Biochemist: How does an antibody grip a surface where hydrophobic side chains lie among both acids and bases? That is the problem at this site on DNA primase from Nitrosopumilales.

The target sequence is: MEELTPQRVADILKDATKDIKQQTTEPKKVSEVDKQLADATSKVYNDLNETLEAVGLDSNNEQLFKVPISELVDKLSTQTGIKYLILDGIITQRLLDGANQSGIEYIVGHRIANVSNSDGVILKTFTELGIT

The starting antibody Fv is: VH: QVQLQQSGSELVRPGASVKLSCKASGYNFTGSLIHWVKQRPGQGLEWIGTINPGNGKTYYDEKFKNKATLTVDTSSSTAFMQLSSLTSEDSAVYFCTRIPLESPPGDLVFYWGQGTLVTVSA VL: QAVVTQESALTTSPGETVTLTCRSSTGADLYVHSANWVQEKPDHFFTGLIGDTDYRDPGVPARFSGSLIGHKAALTITGAQTEDESVYFCALEYSHYAVFGGGTKLTVL

Structural biologist: It has to cover the greasy patches without leaving charges badly paired. Every structure and outcome here is predicted, and none is measured. Numbering runs sequentially along each chain; H: and L: mark heavy and light chain residues, and target residues have no prefix.

Biochemist: What do L:H33M, L:D52I and L:P58W do together?

Structural biologist: That candidate ranks worse than the start. L:D52 loses its salt bridge to R94 and hydrogen bond to N114, neither of which isoleucine's side chain can make. The methionine and tryptophan only graze the target, and the pose shifts. No single mutation can be blamed.

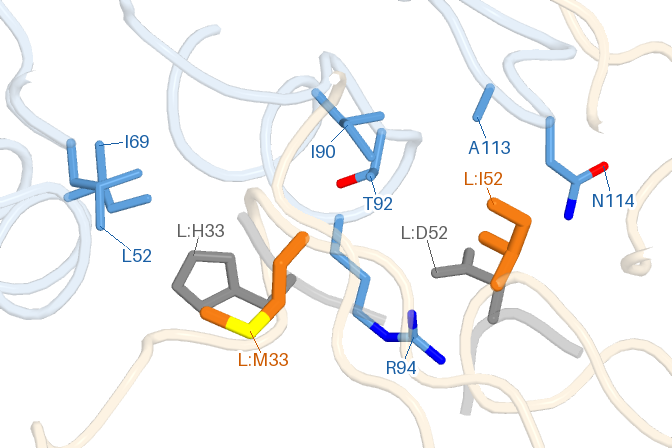
L:D52I and L:H33M near I90, R94 and N114, with old side chains gray, new ones orange and target residues blue. The close-ups each come from a single predicted structure, whose polar contacts are dashed; only those that persist from model to model count as bonds in the text.

Biochemist: And H:E102P with L:V32D and L:S34A?

Structural biologist: It is far inferior by the score. L:D32 still touches I69 but loses valine's packing against L95 and backbone hydrogen bond with I90. The proline keeps the I112 contact, and the alanine is peripheral. The binder shifts, gaining a salt bridge to E50 but losing heavy-chain contacts with R111, T127 and T132.

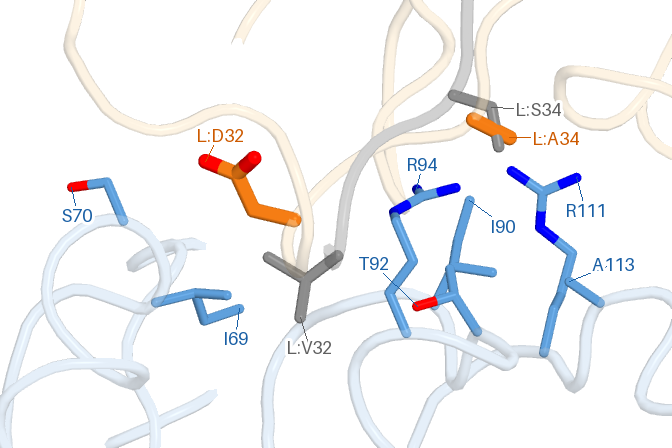
L:V32D and L:S34A near I69, I90 and R94.

Biochemist: What about L:D29T alone?

Structural biologist: The modelled interaction gets weaker. Aspartate rests against S70, whereas threonine only brushes I69 and S70, so its branched shape may fit less well.

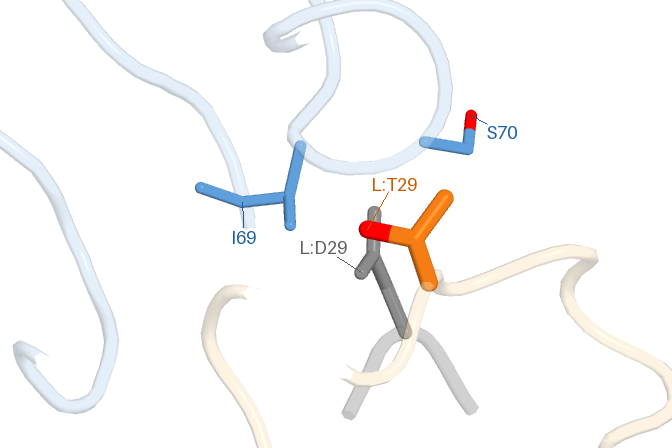
L:D29T beside I69 and S70.

Biochemist: Suppose we combine H:V109T, L:H33N and L:H96R.

Structural biologist: This ranks better and becomes the working design. L:R96 keeps histidine's contact with E50 and adds a salt bridge to D88. L:N33 retains a backbone hydrogen bond to R94 but leaves I69, while H:T109 makes no lasting contact. Meanwhile, L:D52 switches its salt bridge from R94 to R111. A long cation near two acids plausibly helps, though its contribution isn't isolated.

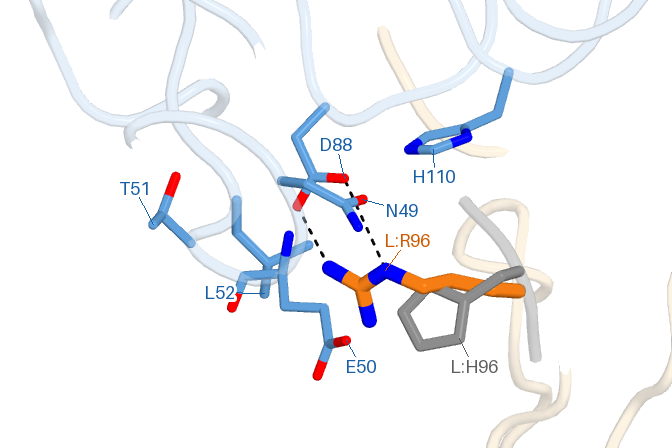
L:H96R near E50, D88 and H110.

Biochemist: On that background, what does L:V32D do?

Structural biologist: It ranks far worse, and the complex cannot be placed reliably. Valine sits against I69, L87 and L95, so burying a charge there may be costly, at least in this version of the binder.

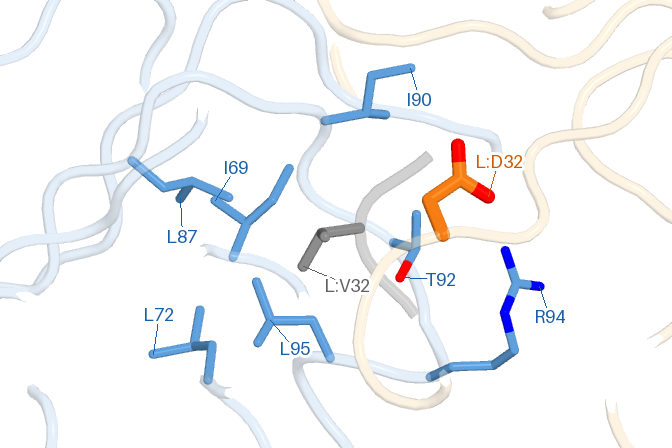
L:V32D laid onto the earlier pose, near I69, L87 and L95.

Biochemist: How about H:Y59K, L:D29N and L:L30N?

Structural biologist: The modelled interaction gets much weaker, with no dependable pose. The original residues touch E50, S70 and R94 respectively, the last through the binder's backbone. Which change matters is unresolved.

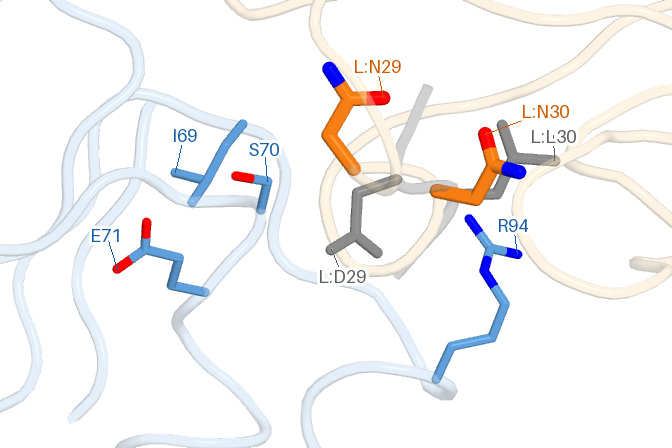
L:D29N and L:L30N near S70 and R94.

Biochemist: And L:Y31R?

Structural biologist: By the score it is far inferior, and its placement is uncertain. Tyrosine lies against V73 and R94, with a backbone hydrogen bond to T92. An arginine there may be repelled by R94.

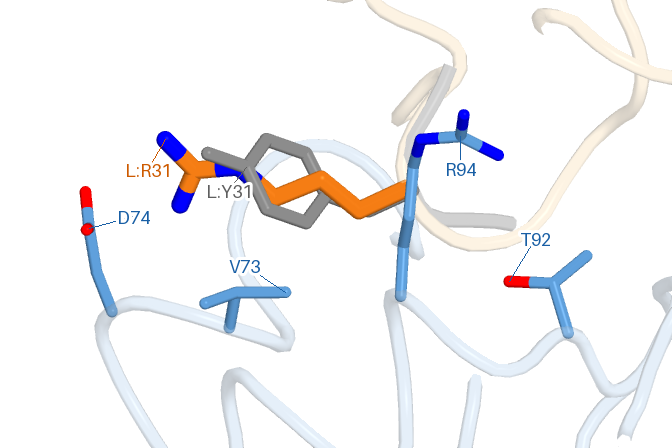
L:Y31R near V73, T92 and R94.

Biochemist: What does H:E102P do by itself?

Structural biologist: It ranks far worse, yielding no trustworthy pose. Glutamate contacts I112 and sits near the like-charged E128, so removing the acid might seem useful. But both its neighbours form backbone hydrogen bonds with I112, and proline's rigid ring may distort that pairing.

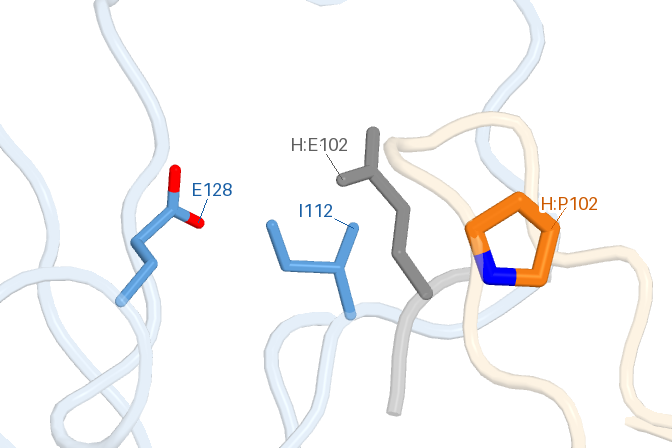
H:E102P laid onto the earlier pose, beside I112 and E128.

Biochemist: And H:P104K, in the same loop?

Structural biologist: That candidate is superior by the score and becomes the working design. Proline has no stable target contact, and lysine merely skims N114. The contacts don't explain the gain; altered loop flexibility is one possibility.

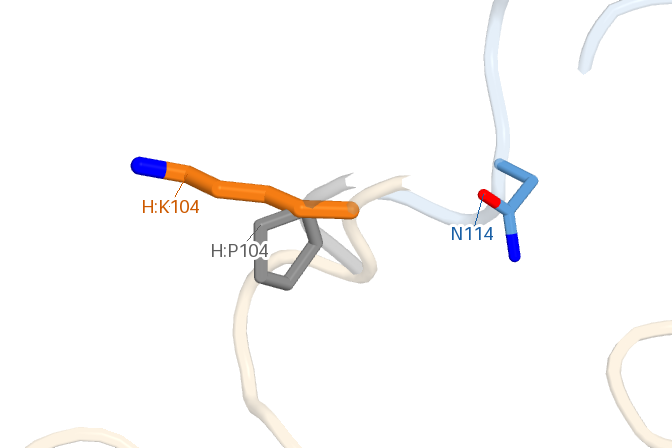
H:P104K beside N114.

Biochemist: What happens with H:I99D, H:L101K and L:V32I?

Structural biologist: The modelled interaction gets far weaker, and no pose is convincing. H:I99 ordinarily packs against R111, and H:L101 against T127 while pairing with the I112 backbone. Both become charged as the side chain facing I69, L87 and L95 grows. Any of these could disturb the fit.

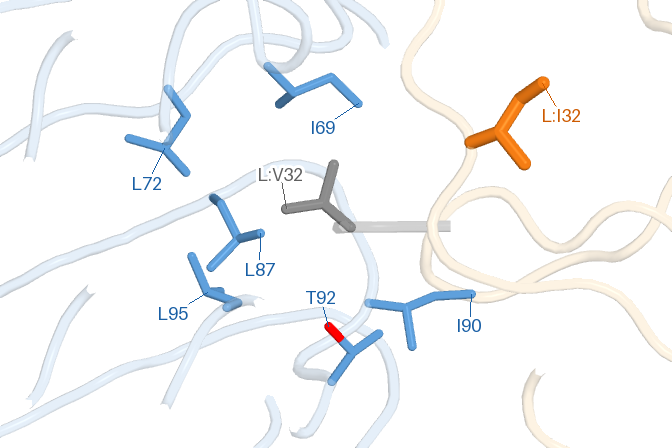
L:V32I laid onto the earlier pose, near I69, L87 and L95.

Biochemist: And H:Y59F, H:L101R and L:D52N?

Structural biologist: They rank far worse. Phenylalanine scarcely reaches E50, while H:R101 preserves leucine's contacts. L:N52 hydrogen-bonds to R94, A113 and N114 but loses the salt bridge to R111, which also loses its contacts with H:I99 and H:S103. I suspect the new hydrogen bonds cannot replace that network, although the mutations aren't separated.

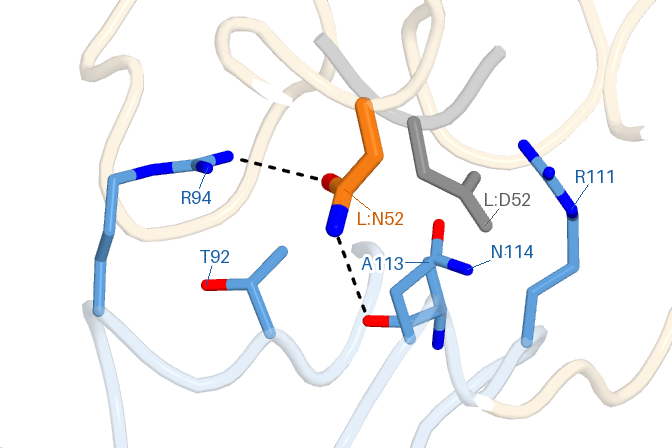
L:D52N among R94, R111, A113 and N114.

Biochemist: What about L:S34A on its own?

Structural biologist: It ranks about the same, so serine stays. Either residue makes only glancing contact with I90 and R111, suggesting that the hydroxyl contributes little.

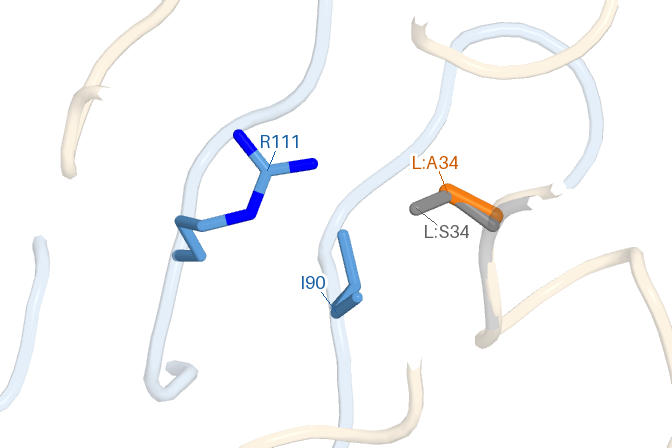
L:S34A near I90 and R111.

Biochemist: And L:Y31E?

Structural biologist: The score is essentially unchanged, and tyrosine is kept. Glutamate gives up V73 but retains the R94 contact and the backbone hydrogen bond to T92. The ring therefore seems dispensable, and the contrast with arginine suggests that the sign of the charge matters beside R94.

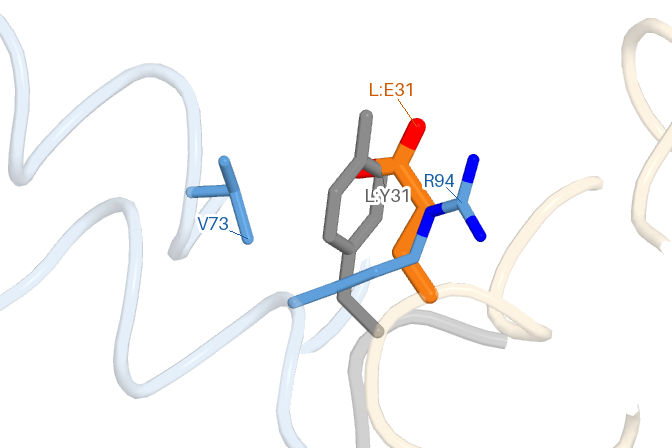
L:Y31E near V73 and R94, with the old binder laid onto the new pose.

Biochemist: What does L:V32D do in the present working design?

Structural biologist: The modelled interaction gets stronger, and the mutation is carried forward. Aspartate keeps I69 but loses L87, L95 and the backbone bond with I90. Elsewhere, L:Y94 gains packing against the target's L52, and L:Y31 loses its bond to T92. Those contacts don't readily explain the gain. Only H:P104K distinguishes this candidate from the earlier L:V32D single mutant, so the effect appears to depend on the heavy-chain loop.

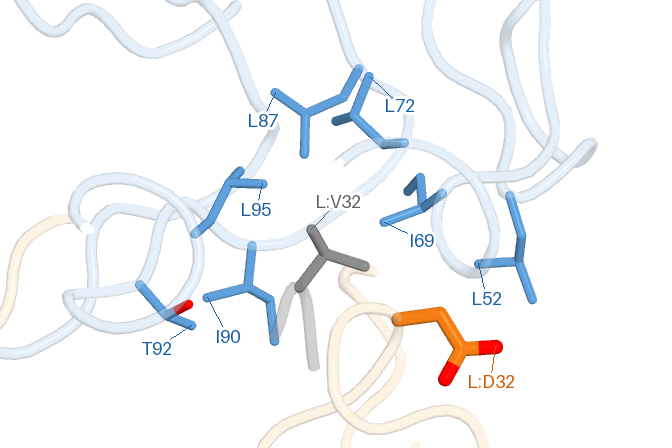
L:V32D with target residues L52, I69, L87, I90 and L95.

Biochemist: How does H:L33P fare?

Structural biologist: It is far inferior by the score, with no reliable binding geometry. Leucine hardly touches R111, so lost packing seems an insufficient explanation. Proline may instead upset the local backbone.

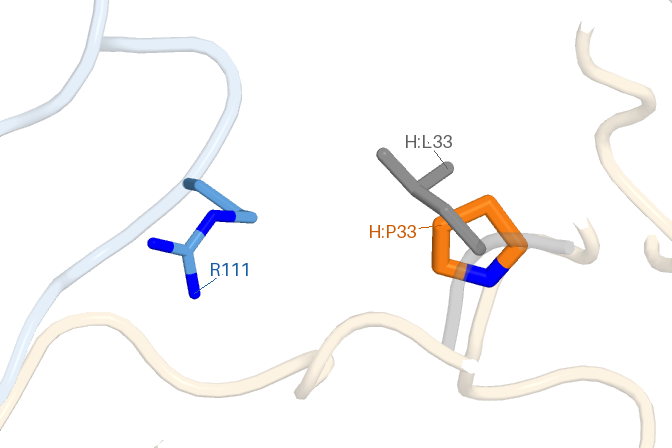
H:L33P laid onto the earlier pose, beside R111.

Biochemist: And L:R96E?

Structural biologist: It ranks far worse, leaving the pose unresolved. In the working design, arginine lies against E50, with D88 nearby. Glutamate would bring another negative charge to that acidic patch, so repulsion is a likely cause.

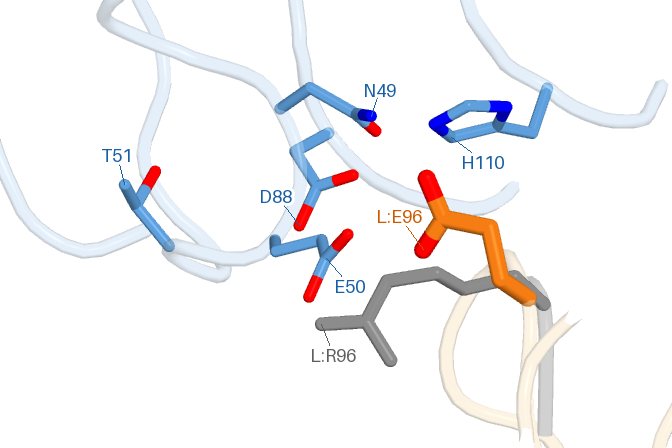
L:R96E laid onto the earlier pose, near E50 and D88.

Biochemist: What about its neighbour, with L:S95T?

Structural biologist: The modelled interaction gets weaker. Serine fits against G89 and H110, whereas threonine keeps only H110, although L:Y31 gains contact with I69. There may be little room for the extra methyl group.

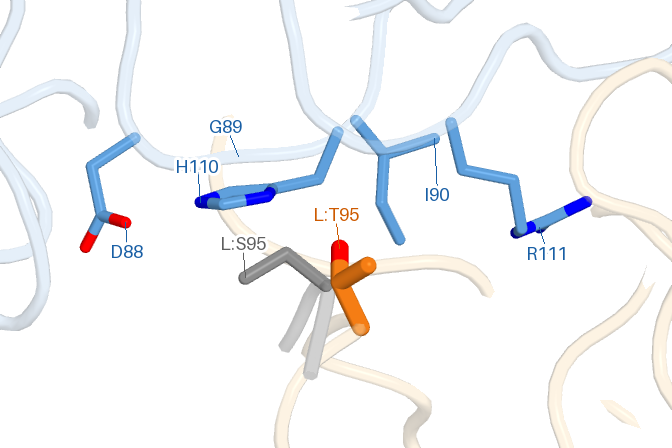
L:S95T near G89 and H110.

Biochemist: Which design is best overall?

Structural biologist: The one carrying H:P104K, H:V109T, L:V32D, L:H33N and L:H96R. It ranks far better than the start, and its interface is predicted with confidence.

Its sequence is: VH: QVQLQQSGSELVRPGASVKLSCKASGYNFTGSLIHWVKQRPGQGLEWIGTINPGNGKTYYDEKFKNKATLTVDTSSSTAFMQLSSLTSEDSAVYFCTRIPLESKPGDLTFYWGQGTLVTVSA VL: QAVVTQESALTTSPGETVTLTCRSSTGADLYDNSANWVQEKPDHFFTGLIGDTDYRDPGVPARFSGSLIGHKAALTITGAQTEDESVYFCALEYSRYAVFGGGTKLTVL

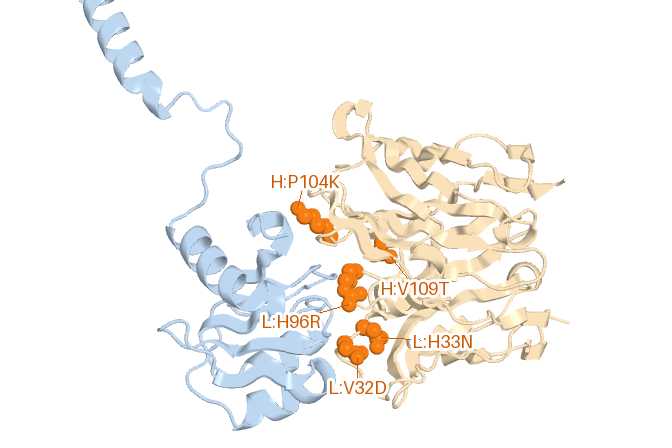
The whole final complex, with the target pale blue, the binder pale orange and side chains that differ from the start as orange spheres.

Biochemist: So what does this target want from a binder?

Structural biologist: The predictions favor a heavy-chain loop that pairs its backbone with I112 through H:L101 and H:S103. Beside it, R111 is held by hydrophobic packing from H:I99 and salt bridges from the acids L:D52 and L:E93. They also favor arginine at L:96 facing the acidic patch, a small serine at L:95 and aspartate at L:29 against S70. Tyrosine or glutamate serves at L:31, while aspartate at L:32 is preferred only alongside H:P104K.

They disfavor arginine at L:31, glutamate at L:96, and proline at H:33 or H:102. Removing the acid at L:52 or adding charge at H:99 and H:101 also looks risky, though that evidence comes only from combined mutations.